Substitutions in a minibinder against a DUF4280 protein

The target is a DUF4280 domain-containing protein from Actinomycetes.

Target sequence: MPGYLLTTATVATCPHGGSASFTASQDRVLADGAPVLVVSDSTTIAGCPFMVGNVASPCTTVRWQAPAVRVTAGDPVLLDTSVGLCLSAASAPQGTLQISTNQSKVEGT

Starting binder: MSERNTISGKFKPSTPEEVEKQMEEFAKKAEENPEKQPNFELEQQGGSDSDEITQAWLNGQEKILDKVEEKRKAA

Computed backbone of the complex, before any changes:
């Protein structure tokens, strides 16, 4: 099943309410007016309040999995069907990124 | 970047070949307005050619931007 390309305008949160910030490696190739994200692009999370017991363990970064197989923009593009693992500072997976807003015009596999 | 300083192309291709044709048409408009930022709008894709349409559309964006940047340097 195809997915819609992720862009810098994509709104996403970790399962704990932290907000994703996307850094595109390029600003020339667009989907719905915003730079397309690829698997090698950096994604960080701010404002995650997650605690393990009494110890803060906020999500800080995202490790992407399942990018597009057939569509590239230098590297494989990210899709709303891709999996963003939300990682703590110790690189412990703490859930998957939840996309709340994304463009619905440009799709790929 | 200001929305007033953009030029938009709307693309409704059924095939990758239509993407190329529609991109050529938009390139002429974009080259005539090199101070404006091109915006590329793709509508309704599906079927077996969907990936090829998307890829041609993405590739075409870069080609158009190269042409516009050459015009900006010449000005």
């Amino acid at each position: 099943m195809p997915g819609y390309l992720l862009t810098t305008a994509t709104v996403a949160t970790c399962p704990h309410g932290g907000s994703a910030s996307f850094t595109a490696s390029q600003d020339r190739v667009l989907a719905d007016g915003a730079p397309v994200l690829v698997v090698s692009d950096s994604t960080t999370i701010a404002g995650c309040p997650f605690m393990v017991g009494n110890v803060a363990s906020p999500c800080t970064t995202v490790r992407w999995q399942a990018p597009a197989v057939r569509v590239t923009a230098g590297d494989p593009v990210l899709l709303d069907t891709s999996v963003g693992l939300c990682l703590s500072a110790a690189s412990a997976p703490q859930g998957t990124l939840q996309i709340s807003t994304n463009q619905s015009k440009v799709e790929g596999t | 970047m200001s929305e007033r300083n953009t030029i938009s192309g709307k693309f409704k291709p059924s095939t990758p070949e239509e993407v190329e044709k529609q991109m050529e048409e938009f390139a002429k408009k974009a080259e005539e307005n090199p101070e404006k930022q091109p915006n590329f709008e793709l509508e309704q894709q599906g079927g077996s050619d969907s990936d090829e349409i998307t890829q041609a559309w993405l590739n075409g964006q870069e080609k158009i931007l190269d042409k516009v940047e050459e015009k900006r340097k010449a000005a």

All structures here are computed, and every effect on binding is a prediction rather than a measurement.

1. What happens when the starting binder takes three substitutions: valine 19 to leucine in the first helix, and serine 50 to lysine and leucine 58 to isoleucine in the second? The calculation favors the trio, which becomes the reference, the design later steps build on until another surpasses it. Lys50 turns a hydrogen bond with target Glu107 into a salt bridge, and Ile58 keeps target Val29 while also reaching Ala73. Position 19 has no steady target contact either way. Charge pairing and fuller packing may both help, but their shares cannot be separated.

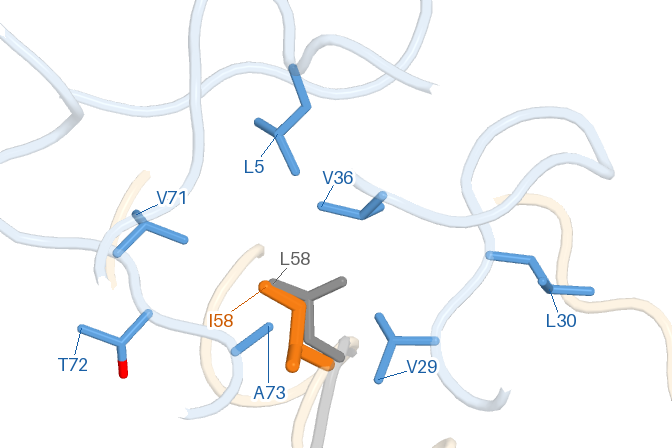
Leucine 58 to isoleucine near Val29 and Ala73, with the old side chain gray, the new one orange and target residues blue. The close-ups each come from a single predicted structure, whose polar contacts are dashed; the description keeps to bonds found in a majority of the models.

2. How does leucine 65 to proline, in the second helix, fare? It is strongly disfavored, and the reference stands. Leu65 rests against target Arg28, whereas the variant has no reliable placement. Proline lacks a backbone NH and probably distorts the helix.

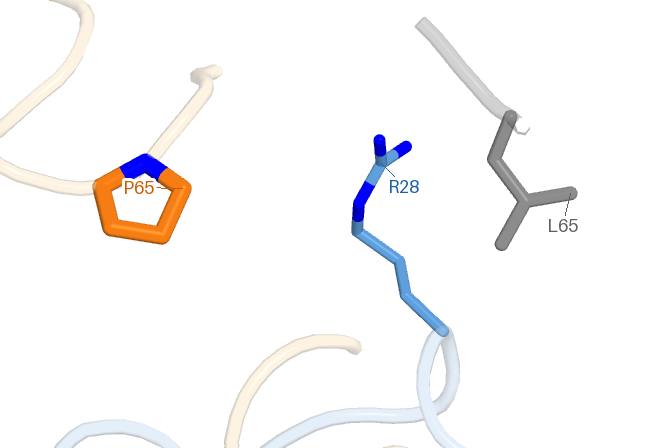
Leucine 65 to proline beside target Arg28, overlaid on the earlier pose.

3. What about glutamine 61 to phenylalanine, on the same helix? The calculation weighs heavily against it. Gln61 touches target Val29 and hydrogen-bonds to the Leu30 backbone, a bond the ring cannot make. Phe61 lies against target Arg28 instead, and binder Glu69 loses its salt bridge to that arginine. A new backbone hydrogen bond between binder Gln44 and target Lys105 apparently cannot compensate.

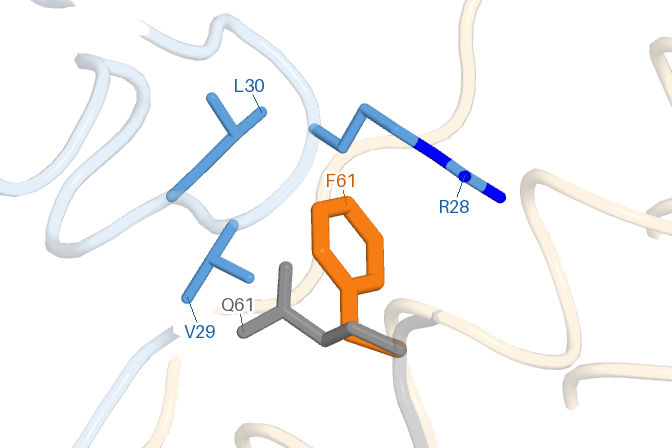
Glutamine 61 to phenylalanine, with target Arg28, Val29 and Leu30.

4. What comes of tryptophan 57 to phenylalanine, one helical turn earlier? This substitution is favored and joins the reference. Trp57 contacts target Ala31 and Val106; Phe57 keeps only Val106, while binder Asp51 gains contact with target Gly108. The smaller ring may let the helix settle more comfortably.

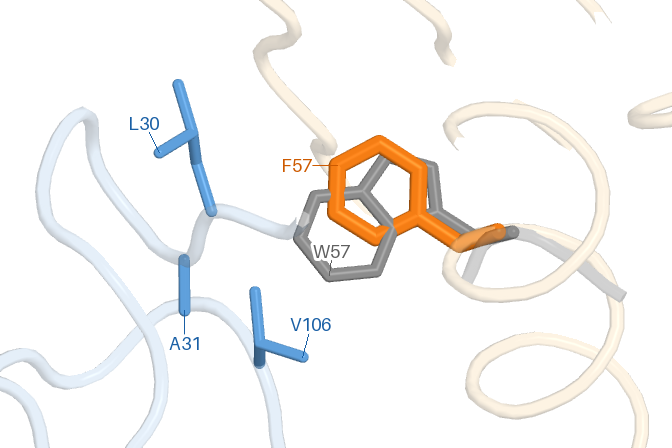
Tryptophan 57 to phenylalanine, with target Ala31 and Val106.

5. How does the calculation treat leucine 65 to valine? It favors the change, and Val65 is carried forward. Both side chains lie against target Arg28, so the contacts do not explain the gain. A shorter nonpolar group may simply fit better there.

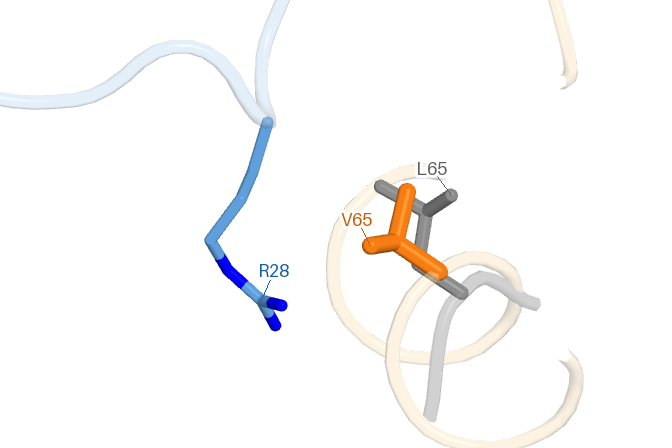
Leucine 65 to valine beside target Arg28.

6. Next door, what does aspartate 66 to asparagine do? It is disfavored by a wide margin. Asp66 forms a salt bridge with target Arg28; Asn66 holds no lasting contact, and the binder docks differently. Since the two side chains are similar in size, the lost charge is the likely cause.

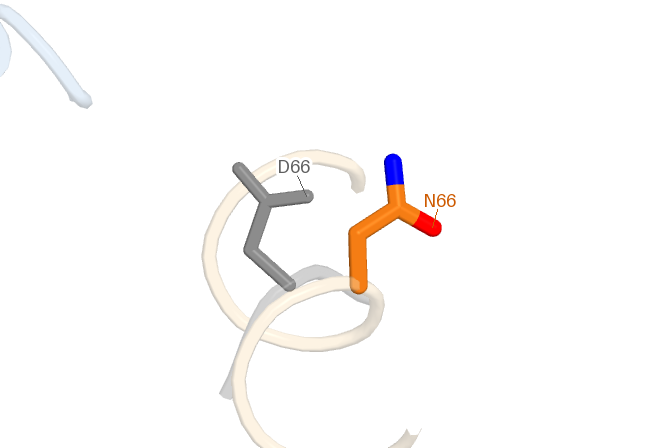
Aspartate 66 to asparagine, with the old binder overlaid on the new pose.

7. What follows from glutamine 55 to arginine, in the second helix? The calculation strongly disfavors it. Gln55 hydrogen-bonds to the backbone of target Thr72, but with Arg55 no dependable pose emerges. A longer, positive side chain may sit badly so near target Arg70.

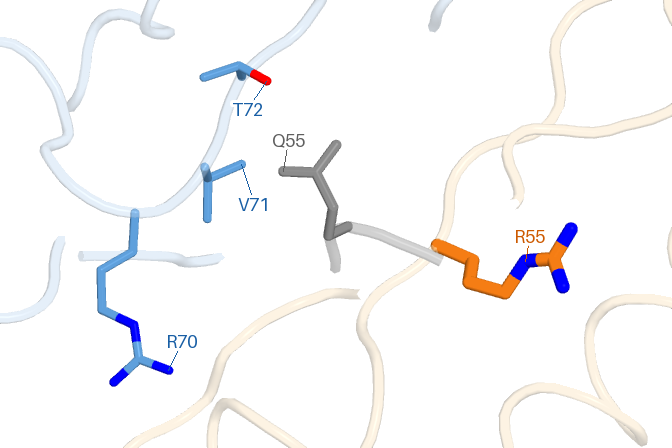
Glutamine 55 to arginine near target Arg70 and Thr72, overlaid on the earlier pose.

8. In the binder's second strand, how does asparagine 39 to tyrosine fare? It too is heavily disfavored. Asn39 only grazes target Leu30 and Gly33, while Tyr39 presses against Gly33. The closer contact brings no predicted benefit, and the contacts leave the penalty unexplained.

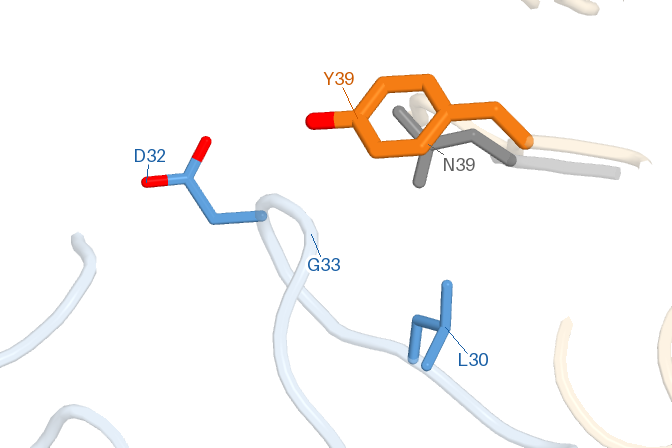
Asparagine 39 to tyrosine, with target Leu30, Asp32 and Gly33.

9. And asparagine 39 to valine? Valine is disfavored, though less than tyrosine. It loses even the faint contacts with target Leu30 and Gly33. With both a large and a small replacement falling short, asparagine's polarity or backbone preferences may matter here.

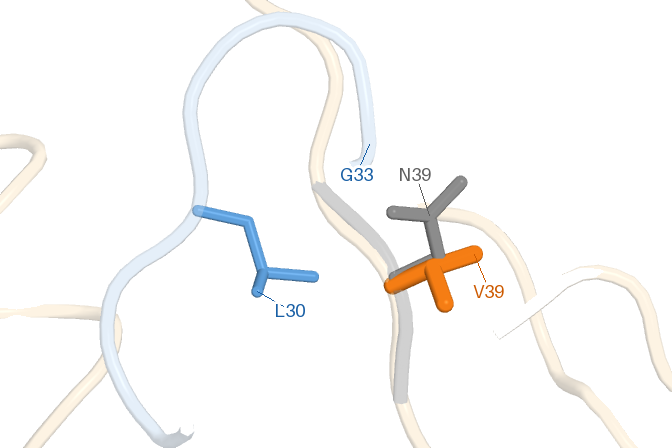
Asparagine 39 to valine, with target Leu30 and Gly33.

10. What is the effect of aspartate 51 to glycine, early in the second helix? The calculation disfavors it sharply. Asp51 nestles against target Arg70, Val71 and Thr109, forming a salt bridge with Arg70 and hydrogen bonds to both the backbone and side chain of Thr109. Glycine merely brushes Val71 and Thr109. Binder Thr54 gains contact with target Leu5, seemingly a poor exchange for that polar network.

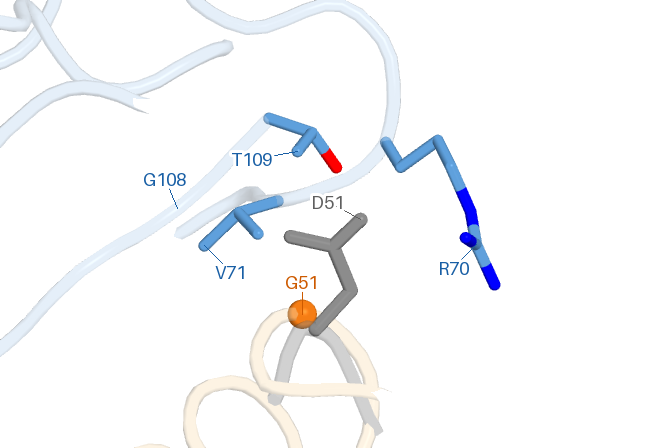
Aspartate 51 to glycine, with target Arg70, Val71 and Thr109.

11. Back in the second strand, what does proline 38 to tyrosine bring? The variant is strongly disfavored. Pro38 lightly touches target Leu30, Tyr38 finds no steady partner, and binder Leu42 loses its contact with target Val106. Proline's rigidity may help position the strand.

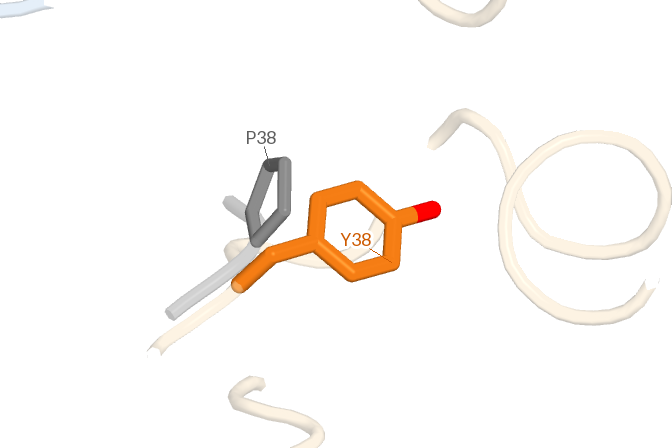
Proline 38 to tyrosine, with no target residue near enough to draw.

12. How is aspartate 51 to isoleucine judged? It is severely disfavored, and the binder cannot be placed with confidence. Isoleucine's hydrocarbon side chain can neither pair with target Arg70 nor hydrogen-bond to Thr109, so bulk alone appears to be no substitute.

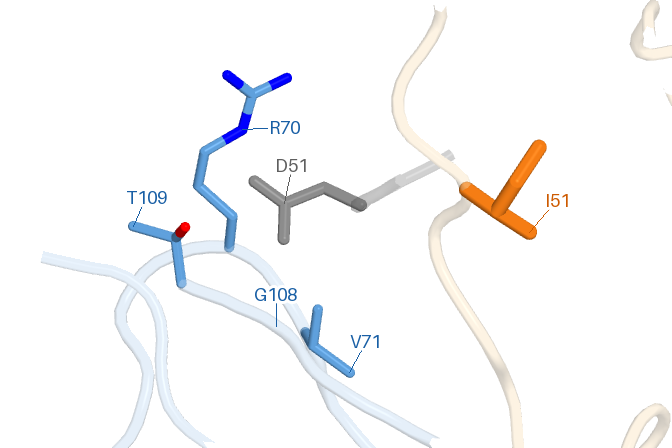
Aspartate 51 to isoleucine near target Arg70 and Thr109, overlaid on the earlier pose.

13. What about aspartate 51 to threonine? The calculation disfavors it, but less than glycine or isoleucine. In a shifted pose, Thr51 still touches target Arg70 and keeps the hydrogen bonds to Thr109, although the salt bridge is gone. The series suggests that hydrogen bonding and negative charge each contribute.

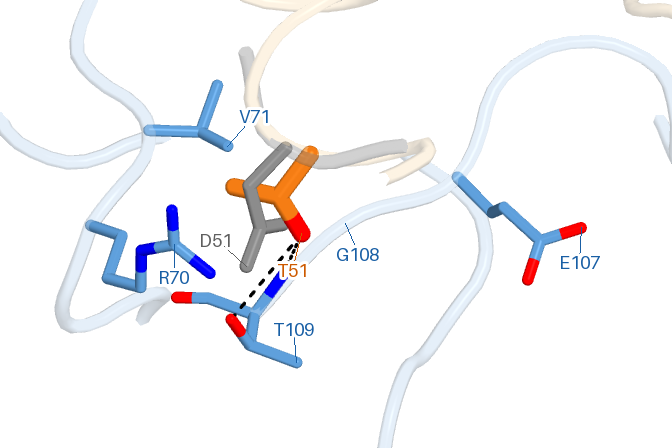
Aspartate 51 to threonine, with target Arg70 and Thr109.

14. What happens with isoleucine 58 to glutamine? A large margin separates this disfavored variant from the reference. Gln58 trades target Val29 and Ala73 for Val71, and the pose shifts. Binder Lys50, Phe57 and Gln61 lose their packing against target Glu107, Val106 and Leu30, respectively. A polar amide probably suits this nonpolar patch poorly.

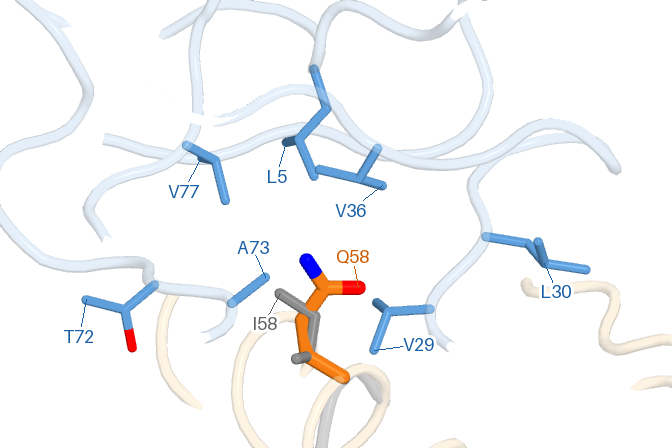
Isoleucine 58 to glutamine, with target Val29, Leu30 and Ala73.

15. How do glutamate 52 to leucine, glutamate 62 to isoleucine and valine 65 to isoleucine fare together in the second helix? The set is strongly disfavored and yields no trustworthy pose. In the reference, Glu52 has no steady contact, Glu62 touches target Val29 and makes a backbone hydrogen bond with Arg28, and Val65 lies against Arg28. Losing two acids may weaken attraction to the target's arginines, but no single substitution can be blamed.

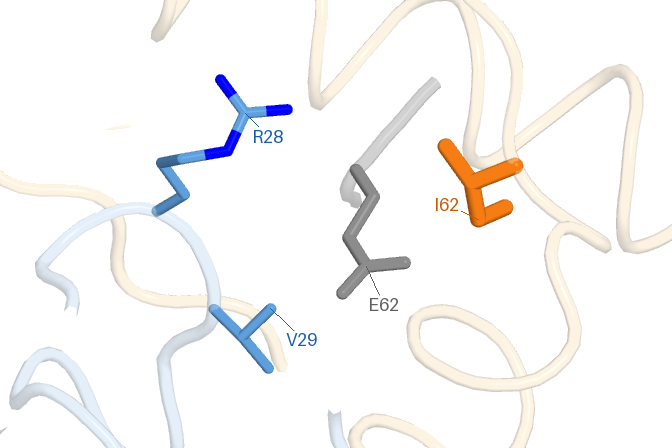
Glutamate 62 to isoleucine near target Arg28 and Val29, overlaid on the earlier pose.

16. What of lysine 50 to glutamate, glutamate 52 to isoleucine and glutamate 62 to aspartate, combined? Again the calculation comes down heavily against the set, with the placement left uncertain. Glu50 would put a like charge beside target Glu107, where Lys50 makes a salt bridge. Repulsion is plausible, though losing the charge at 52 or shortening the side chain that meets target Val29 could also contribute.

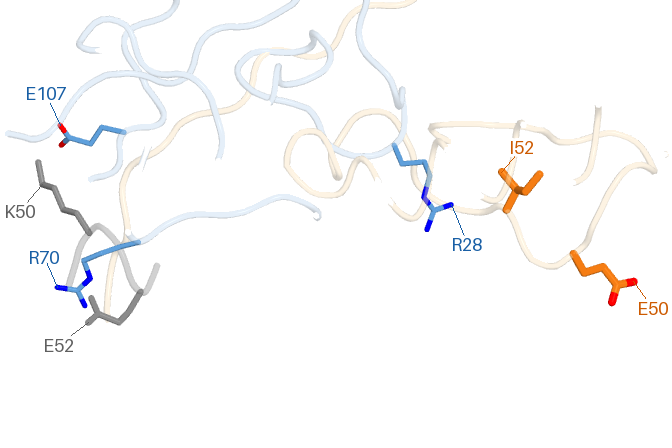
Lysine 50 to glutamate and glutamate 52 to isoleucine, with target Arg28, Arg70 and Glu107, overlaid on the earlier pose.

17. What does phenylalanine 57 to tyrosine do? It is neither favored nor disfavored to any clear degree, so Phe57 stays. With the added hydroxyl, the ring contacts target Val29 instead of Val106, in a different pose. The tie therefore need not mean that the two rings play the same role.

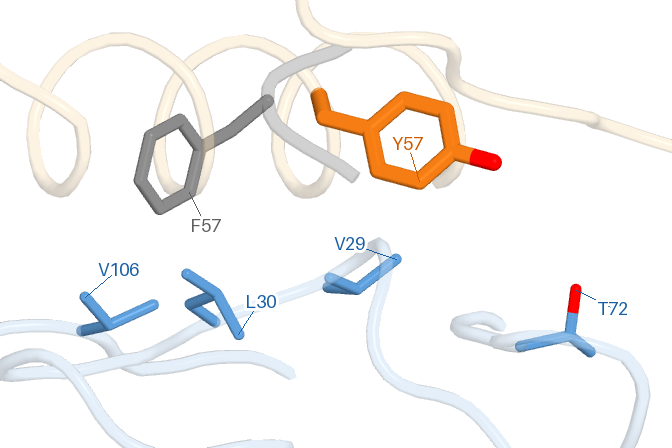
Phenylalanine 57 to tyrosine, with target Val29 and Val106.

18. In the second strand, how does phenylalanine 40 to glutamate fare? The calculation strongly disfavors it. Phe40 only skims target Arg28 and Leu30, yet the variant has no convincing pose. Such light contacts hardly account for this; the ring may support the binder's own fold.

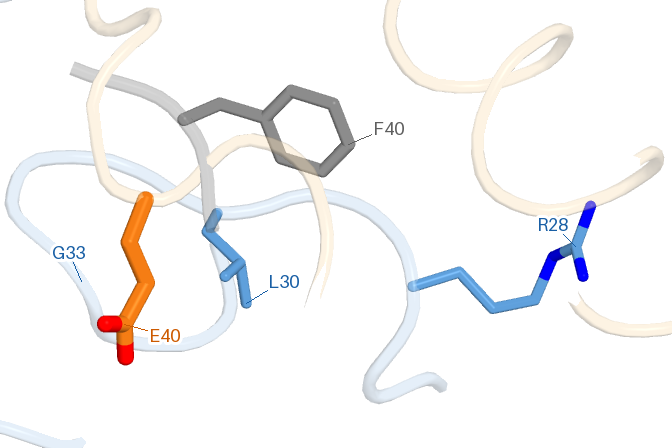
Phenylalanine 40 to glutamate near target Arg28 and Leu30, overlaid on the earlier pose.

19. What results from leucine 42 to tyrosine in that strand, together with lysine 50 to tyrosine and isoleucine 58 to leucine? The combination is disfavored, and the reference is kept. The binder docks differently: position 42 moves from target Val106 to Arg28 and Val29, and position 58 from Val29 and Ala73 to Leu5 and Val71. Tyr50 gives up the Glu107 salt bridge and just grazes target Leu30. That loss may matter, but the three effects are entangled.

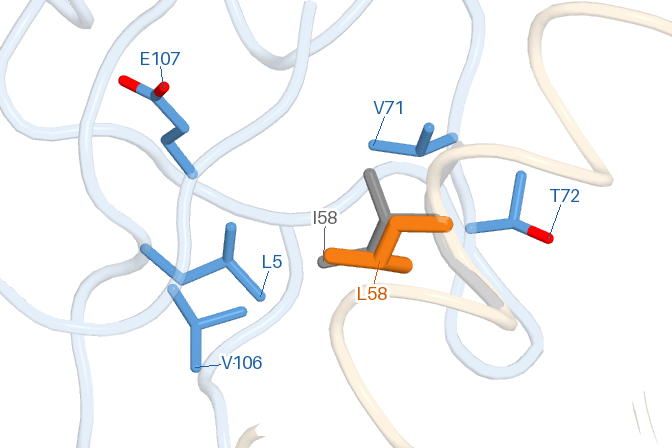
Isoleucine 58 to leucine near target Leu5 and Val71, with the old binder overlaid on the new pose.

The best design is the reference reached at step 5, carrying Leu19, Lys50, Phe57, Ile58 and Val65. The calculation favors it greatly over the start, and its interface is confidently predicted.

Final binder: MSERNTISGKFKPSTPEELEKQMEEFAKKAEENPEKQPNFELEQQGGSDKDEITQAFINGQEKIVDKVEEKRKAA

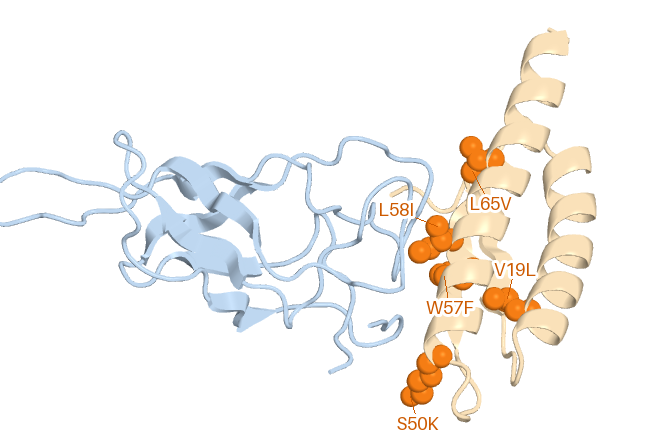
The final complex, with the target pale blue, the binder pale orange and the side chains that differ from the start as orange spheres.

The predictions favor a binder whose second helix lies across the target's loops with matching charges: Asp51 at Arg70 and Thr109, Asp66 and Glu69 at Arg28, and probably Lys50 at Glu107. Binder Thr54, Gln55 and Gln61 supply hydrogen bonds to the target backbone at Glu107, Thr72 and Leu30. Nonpolar side chains of moderate size complete the fit, with Leu42 and Phe57 on target Val106, Ile58 on Val29 and Ala73, and Val65 on Arg28.

The predictions argue against removing the charge at binder position 51 or 66, putting a polar amide at 58 or proline at 65, and swapping the glutamines at 55 and 61 for bulkier residues. They also favor retaining binder Pro38, Asn39 and Phe40, despite how little these touch the target.